Antibody Design Against Ribosomal Protein L7ae

The target was 50S ribosomal protein L7ae from unclassified Eubacteriales, possibly a single domain of it: MLENKIYSMLSLCQRAGKLCSGSFTCEKAIKNGKCKVLIIAEDVTGNTKPDFENMCKYYKVPMYTFSSKEKLGKYIGKSERAVVGIMDNNFATKIEGMLKQV

The starting binder was an antibody Fv, numbered sequentially along each chain: VH: EVQLVQSGAEVKKPGESLRISCKGSGYTLTGQIIEWVRQMPGKGLEWMGDISPQRSASNYSPSFQGHVTISADKSISTAYLQWSSLKASDTAMYYCARGDGETPISGAYWGQGTLVTVSS VL: DIVMTQTPLSLPVTPGEPASISCKSSQSLYFGLFNSNVLTWYLQKPGQSPQLLIYWASKRASGVPDRFSGSGSGTDFTLKISRVEAEDVGVYYCQNRYKLPHTFGQGTKLEIK

The predicted pose of the binder on its target:
């Protein structure tokens, strides 16, 4: 399934040291230009989604809604994660291409 | 010292094209966004749109979508505002602005303005 | 689009007296990531470009005198000048910077009586 390929790419991206996760870390990466694509879980609540939408729109960072907090954390070897950011252009191009087909 | 220097005043006729510029100087500002603001004579400020020169990506206010084009050349730290066909109602002062590196969601620095006069 | 509404639109003030300007937004400007309201105040002096006074609703920009203060949260914001001076004349604008488009209020013209 395409979703499993996305998870595999996220796992690879994390092991390569090219993934950031968690709201604080991703916010900094968006502001300083290191975040190339942002992924936000479908099950986030409160202001998290609109805040990241507005921030990504301002800084011109593509943003995608995908998966759940539990699964995003699981496939990168961490606890629940509301957001993950791709910090490498090559990973970002491949993952974004798959996200557009989901 | 951060400066935004805009191109000089323009006097044009309706239907003519125009491109005005906003050149940034100072230390490199990764992720910085350049914004354009219109002020019609005797009126308030209107946000027109913005651009990331680094990403060559822009957003427009709905009021200006399709009427103006915002572009940039990152190699010379310059943003542009362009009309393919000016109207008399485009007569206004046009400002560019950007935030500083510490408070990127603020309008800390403003250009001196470019007066555009469109009359038949 | 977020609508920004300033009151009053004209504000004649006696020198040395306080002044207060209200700005209301049609939506909350609270940015949870910053734990701040992303509302900006500018002064445009006659014949000049706008200049930043207050950012994040309450923080003074560098070089702004401490007689200027901003307050408020959510949708209701206030700019205060504790003692108006002649150099404070001009038009004051609030701006939403939470969500694009970054809309402005209509402006408040402050002038000396």
């Amino acid at each position: 399934m395409l979703e499993n390929k996305i998870y595999s790419m996220l796992s690879l991206c994390q092991r390569a040291g090219k993934l950031c996760s968690g709201s604080f870390t991703c916010e900094k990466a968006i502001k300083n230009g290191k975040c190339k694509v942002l992924i936000i879980a479908e099950d986030v609540t409160g202001n998290t989604k609109p805040d990241f939408e507005n921030m990504c729109k301002y800084y011109k960072v593509p943003m995608y809604t995908f998966s759940s907090k539990e699964k995003l954390g699981k496939y990168i070897g961490k606890s629940e994660r509301a957001v993950v950011g791709i910090m490498d252009n090559n990973f970002a191009t491949k993952i974004e291409g798959m996200l557009k087909q989901v | 010292e951060v400066q935004l220097v805009q191109s000089g005043a323009e006097v044009k006729k309706p239907g003519e094209s125009l491109r005005i510029s906003c050149k940034g100087s100072g230390y490199t500002l990764t992720g910085q966004i350049i914004e354009w603001v219109r002020q019609m004579p005797g009126k308030g400020l209107e946000w027109m749109g913005d651009i990331s020169p680094q990403r060559s990506a822009s957003n427009y206010s709905p009021s200006f979508q399709g009427h103006v084009t915002i572009s940039a050349d990152k190699s010379i730290s310059t943003a542009y505002l362009q009309w393919s066909s000016l109207k008399a109602s485009d007569t206004a002062m046009y400002y560019c602005a950007r935030g500083d590196g510490e408070t990127p969601i603020s309008g800390a620095y403003w250009g001196q303005g470019t007066l555009v006069t469109v009359s038949s | 689009d977020i609508v920004m509404t300033q009151t009053p639109l004209s504000l004649p003030v006696t020198p040395g007296e306080p002044a207060s300007i209200s700005c209301k937004s049609s939506q909350s400007l609270y940015f949870g990531l910053f734990n701040s309201n992303v509302l900006t105040w500018y002064l445009q002096k006659p014949g000049q470009s706008p200049q930043l006074l207050i950012y994040w609703a309450s923080k003074r920009a560098s070089g702004v005198p401490d007689r200027f203060s901003g307050s408020g949260s959510g949708t209701d914001f206030t700019l205060k000048i504790s003692r108006v001076e002649a150099e404070d004349v001009g038009v004051y604008y609030c701006q939403n910077r939470y969500k694009l488009p970054h809309t402005f209020g209509q402006g408040t013209k402050l002038e000396i009586k």

The site was largely helical. The heavy chain met target Y58, Y59 and the loop residue K60, which formed a salt bridge with heavy D50. The light chain covered the target helix from D51 to Y58 and reached E27 on another helix. All structures and outcomes here were computed, not measured. Each variant was built from and compared with the working design, the best one up to that point.

1. Replacing heavy N with F at position 59 and light G with R at position 32 ranked far lower. No reliable complex was predicted. Heavy N59 had hydrogen-bonded to target K60, which a phenyl ring cannot do, and arginine added bulk where the light backbone met target D51. Either change could have been responsible.

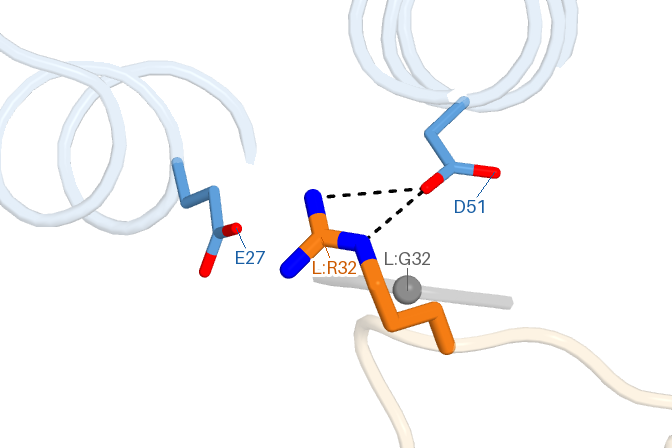
Light G to R at position 32 near target E27 and D51, with the old side chain gray, the new one orange and target residues blue. Only one of the repeated predictions is pictured each time, with dashes for its possible hydrogen bonds; the text counts only contacts that most of the models share.

2. Heavy P to E at position 104, with light G to S at position 32, left the ranking about level, and neither was kept. Serine preserved the backbone hydrogen bond to target D51, added another from its side chain and touched target N47. Glutamate gave up proline's contacts with target Y58 and Y59 and sat near the like charge of target E27. A gain and a loss may have cancelled.

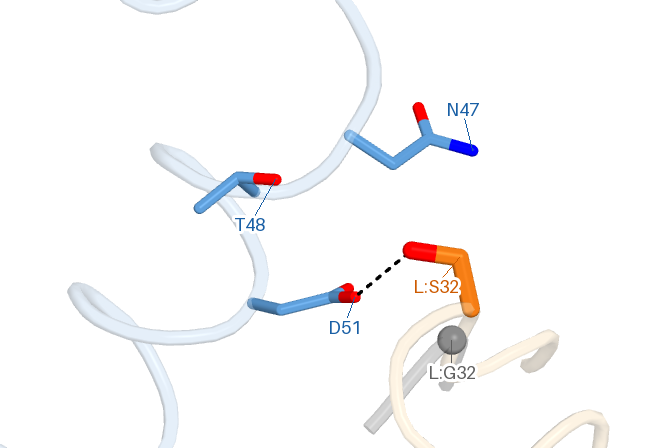
Light G to S at position 32, with target N47, T48 and D51.

3. The variant with heavy A to D at position 57 and light L to Q at position 100 underperformed badly in silico. Its placement on the target was uncertain. The original residues had rested against target K60 and K57, respectively. Lysine has a long hydrocarbon stem, so these polar replacements may have sacrificed useful nonpolar contact.

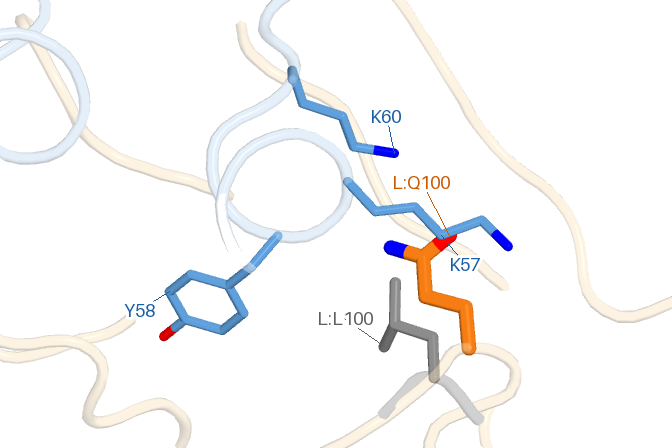
Light L to Q at position 100, with target K57, Y58 and K60.

4. For heavy I to V at position 33 and heavy P to A at position 104, the predicted effect was strongly negative. The model found no dependable arrangement. Isoleucine had lain against target Y58, while proline touched target Y59 and hydrogen-bonded to Y58 through its backbone. Shrinking both plausibly left these rings poorly covered.

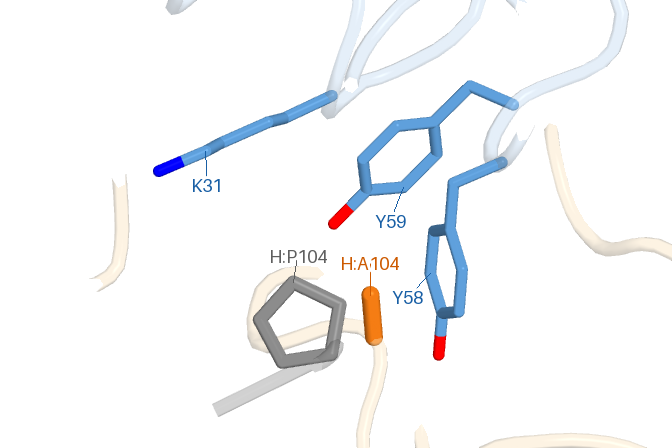
Heavy P to A at position 104, with target K31, Y58 and Y59.

5. Light L to I at position 33 ranked about the same and was not adopted. Isoleucine retained leucine's contacts with target D51 and F52, including the backbone hydrogen bond, and also reached target E27. Either hydrophobic shape seemed to fit.

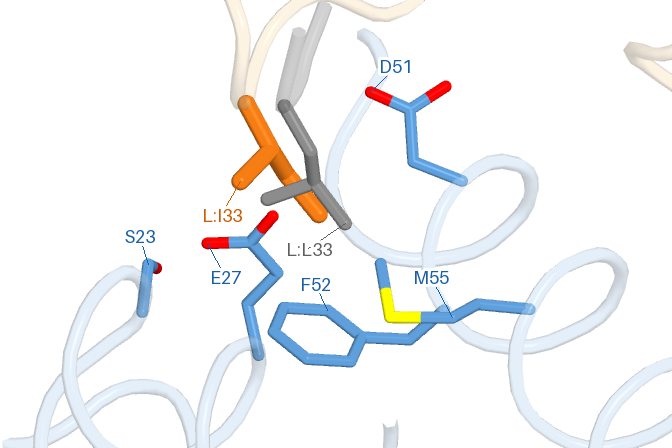
Light L to I at position 33, with target S23, E27, D51, F52 and M55.

6. Light G to E at position 32 ranked much worse. This replacement alone left no credible binding geometry. Glutamate may have been repelled by target D51, to which glycine's backbone had bonded. Taken with the earlier arginine and serine variants, the result also suggested room for only a small residue.

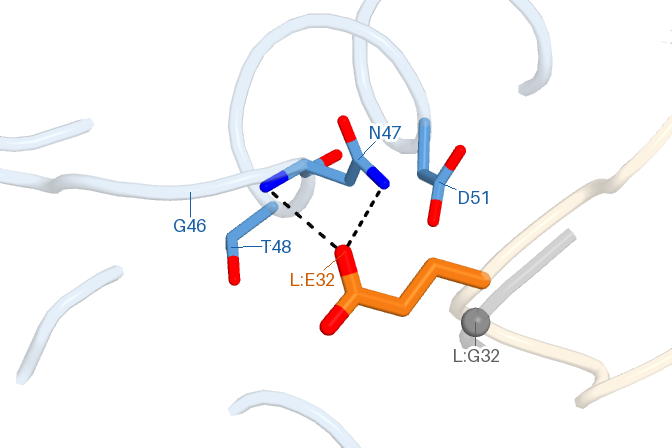
Light G to E at position 32, with target G46, N47, T48 and D51.

7. With heavy G to N at position 31, the variant outperformed the working design by a wide margin in silico and took its place. Glycine had grazed target Y59, and asparagine made no persistent contact, so direct interactions did not explain the gain. Nearby, heavy I33 reached target Y59, heavy E35 hydrogen-bonded to target Y58, and heavy R55 to the backbone of target K60, although some light-chain contacts lapsed. The benefit may have come indirectly, through the shape of CDR-H1.

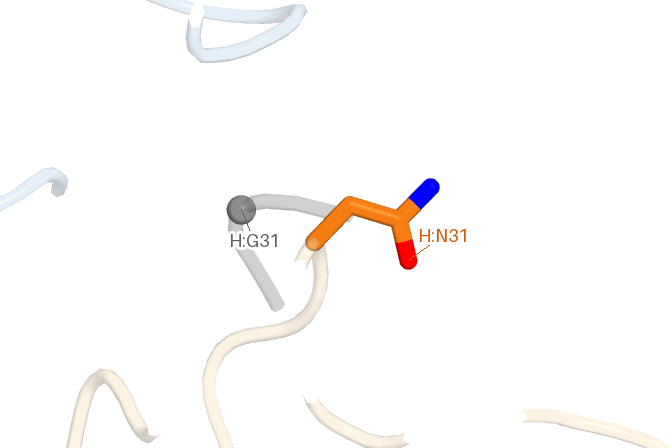
Heavy G to N at position 31, with no target residue near enough to draw.

8. Heavy S to D at position 52, together with heavy R to L at position 55, ranked far lower. The complex could not be modelled with confidence. Both original residues had flanked target K60, and arginine had hydrogen-bonded to its backbone. Leucine's side chain cannot make that bond, and any attraction between aspartate and the lysine evidently did not rescue the pair.

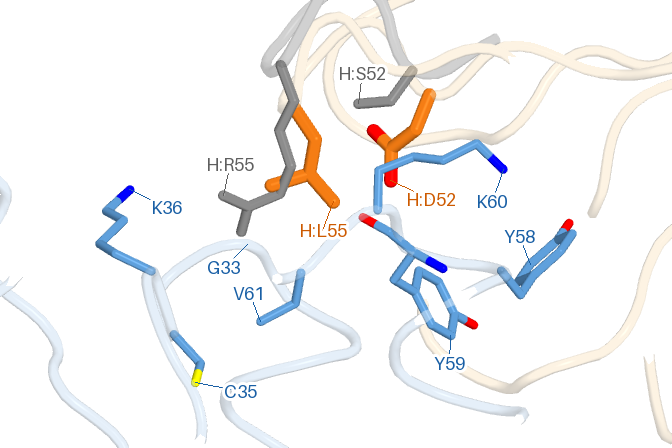
Heavy R to L at position 55 and S to D at position 52, superimposed on the earlier complex, with target G33, C35, K36 and Y58 to V61.

9. The predicted effect of heavy G to P at position 99 and light V to L at position 38 was positive, and both entered the working design. Neither position had held a lasting target contact, and afterward proline merely brushed target Y58. Heavy N31 now touched target N32, while heavy R55 lost its bond to the target K60 backbone. Proline might have stiffened CDR-H3, but the contacts did not reveal which replacement helped.

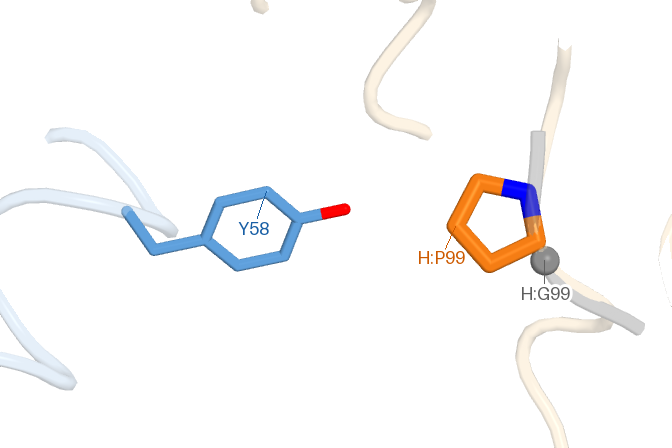
Heavy G to P at position 99, with target Y58.

10. Light F to P at position 34 underperformed severely in silico. No trustworthy complex emerged. The phenyl ring had lain against target F24 and E27. Proline probably could not fill that space, and it may also have bent CDR-L1.

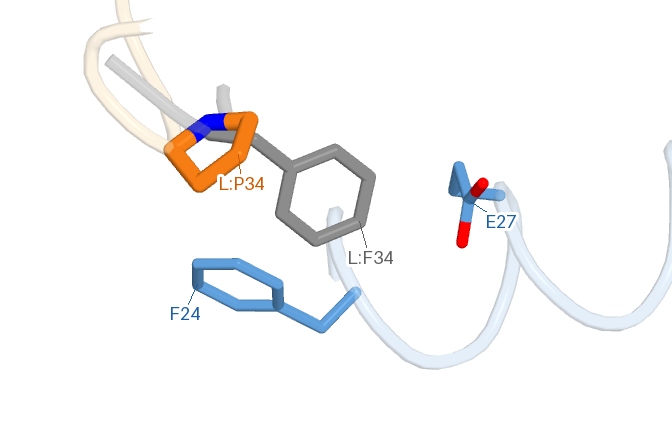
Light F to P at position 34, superimposed on the earlier complex, with target F24 and E27.

11. Heavy Q to L at position 54, combined with heavy I to P at position 105, ranked higher and became the working design. Glutamine had only skimmed target G33 and K36, whereas leucine settled against G33, whose lack of a side chain allows close approach. Position 105 had no stable target contact just before or after the change, but nearby heavy T103 gained hydrogen bonds to target E27 and K31. Better packing, a reshaped CDR-H3 or both could account for the improvement.

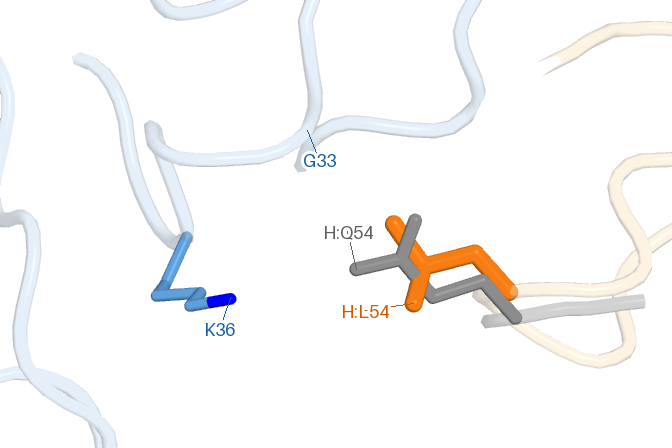
Heavy Q to L at position 54, with target G33 and K36.

12. A variant carrying heavy S to R at position 52 and heavy P to N at position 99 ranked much worse. Its position on the target was unresolved. Arginine put a large positive group where serine had nestled against target K60, inviting crowding and repulsion. Losing proline, only marginally in contact with target Y58, may also have loosened its loop.

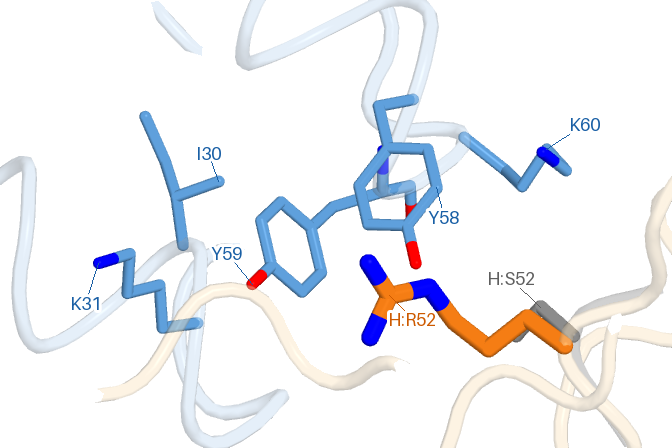
Heavy S to R at position 52, superimposed on the earlier complex, with target I30, K31, Y58, Y59 and K60.

13. Heavy E to S at position 35 and light Y to D at position 98 had a large negative predicted effect. The prediction gave no convincing complex. Glutamate had hydrogen-bonded to target Y58, probably beyond serine's reach. Tyrosine had covered target D51 and N54 and bonded to both, whereas aspartate offered less surface and the same charge as D51.

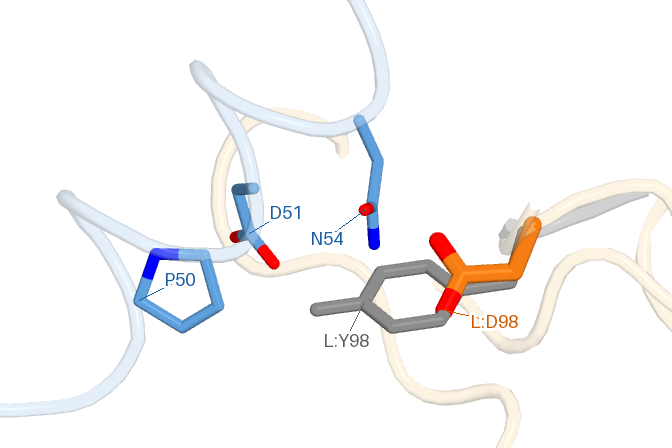
Light Y to D at position 98, superimposed on the earlier complex, with target P50, D51 and N54.

14. Heavy I to L at position 33, with heavy R to T at position 55, ranked lower. Leucine kept contact with target Y58 but lost Y59. Arginine had been hydrogen-bonding to the backbone of target C35, Y59 and K60, while the shorter threonine made no lasting contact. Heavy L54 also left target G33, and heavy N59 shifted from target K60 to the backbone of target K57. Arginine may have anchored CDR-H2, though its effect was not isolated.

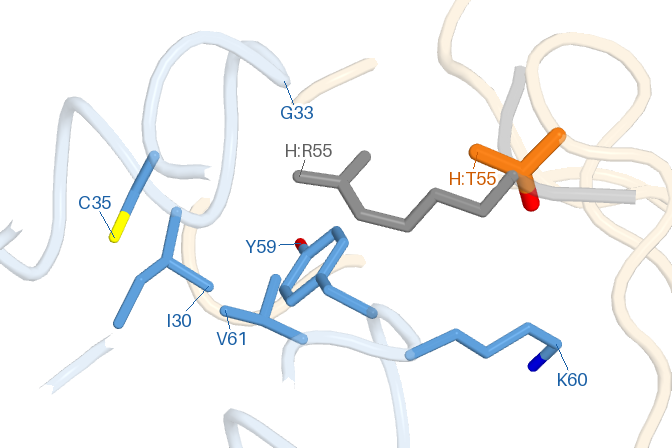
Heavy R to T at position 55, with target I30, G33, C35, Y59, K60 and V61.

15. Heavy P to L at position 99 made no appreciable difference to the ranking, so proline stayed. Both residues just grazed target Y58, and heavy D100 gained contact with target Y59. Proline's rigidity therefore appeared not to be essential here.

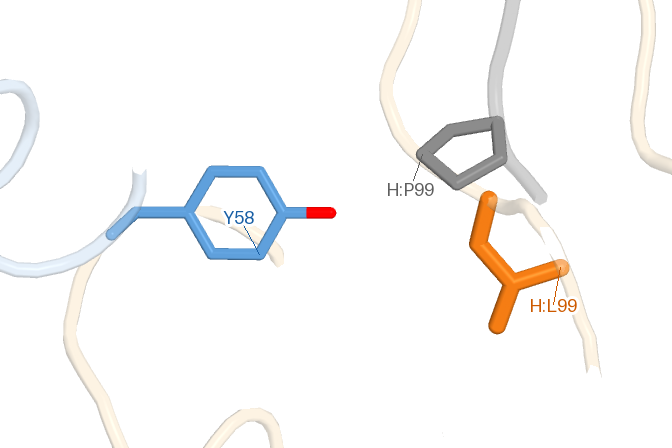
Heavy P to L at position 99, with target Y58.

16. Light L to P at position 33 ranked far worse. Leucine had by then lain against target S23, F24 and E27 and made a backbone hydrogen bond to target D51. Proline only touched D51, and light Y30 and F34 lost contact with target N47 and F24, respectively. Unlike the tolerated isoleucine, proline has no backbone NH to donate, which likely helped unseat the loop.

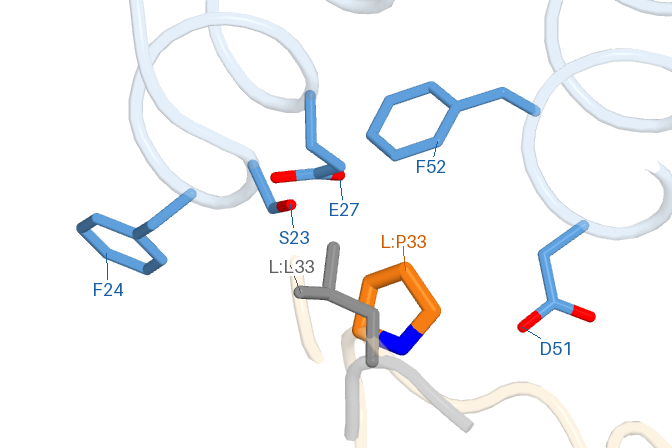
Light L to P at position 33, with target S23, F24, E27, D51 and F52.

17. Heavy I to W at position 33 and heavy I to D at position 51 underperformed greatly in silico. The binder could not be placed reliably. Tryptophan may have been too large for isoleucine's spot against target Y58 and Y59. Heavy I51 had no consistent target contact, so a charge there may instead have disturbed the antibody's own packing.

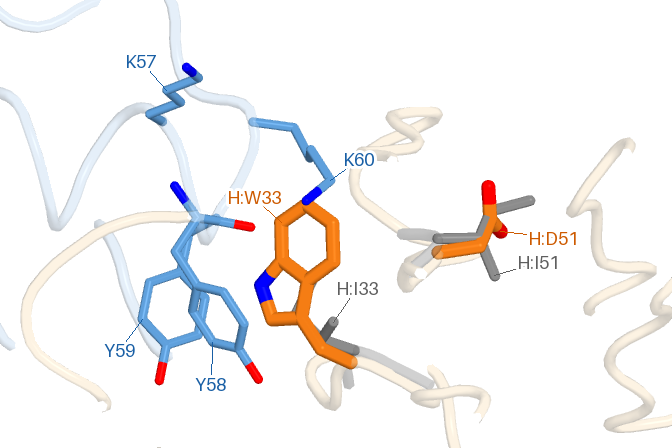
Heavy I to W at position 33 and I to D at position 51, superimposed on the earlier complex, with target K57 to K60.

The best design overall was variant 11, which ranked far above the start and had a confidently predicted interface. It carried heavy N31, L54, P99 and P105 and light L38: VH: EVQLVQSGAEVKKPGESLRISCKGSGYTLTNQIIEWVRQMPGKGLEWMGDISPLRSASNYSPSFQGHVTISADKSISTAYLQWSSLKASDTAMYYCARPDGETPPSGAYWGQGTLVTVSS VL: DIVMTQTPLSLPVTPGEPASISCKSSQSLYFGLFNSNLLTWYLQKPGQSPQLLIYWASKRASGVPDRFSGSGSGTDFTLKISRVEAEDVGVYYCQNRYKLPHTFGQGTKLEIK

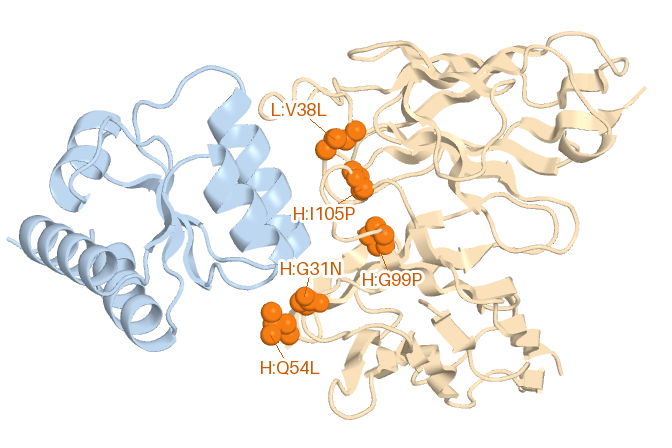
The final complex, with the target pale blue, the binder pale orange and side chains that differ from the start as orange spheres.

The predictions favored a binder that enclosed target Y58, Y59 and K60, although much of the evidence came from paired replacements. The tyrosines were served by a medium-sized hydrophobic residue at heavy 33, with light L100 and H102 against Y58 and hydrogen bonds to it from heavy E35 and light R97. Around target K60, the favored arrangement was an acid at heavy 50, small residues at heavy 52 and 57, a hydrogen-bonding amide at heavy 59, and arginine at heavy 55 reaching the target backbone.

Around target D51, N54, F24 and E27, the predictions favored a small residue at light 32, leucine or isoleucine at light 33, and aromatic rings at light 34 and 98. They disfavored new acids beside target D51, proline at light 33 or 34, and bulky or charged replacements in tight spaces. The gains came from the margins of the interface, most clearly from asparagine at heavy 31, while the central contact residues stayed in place.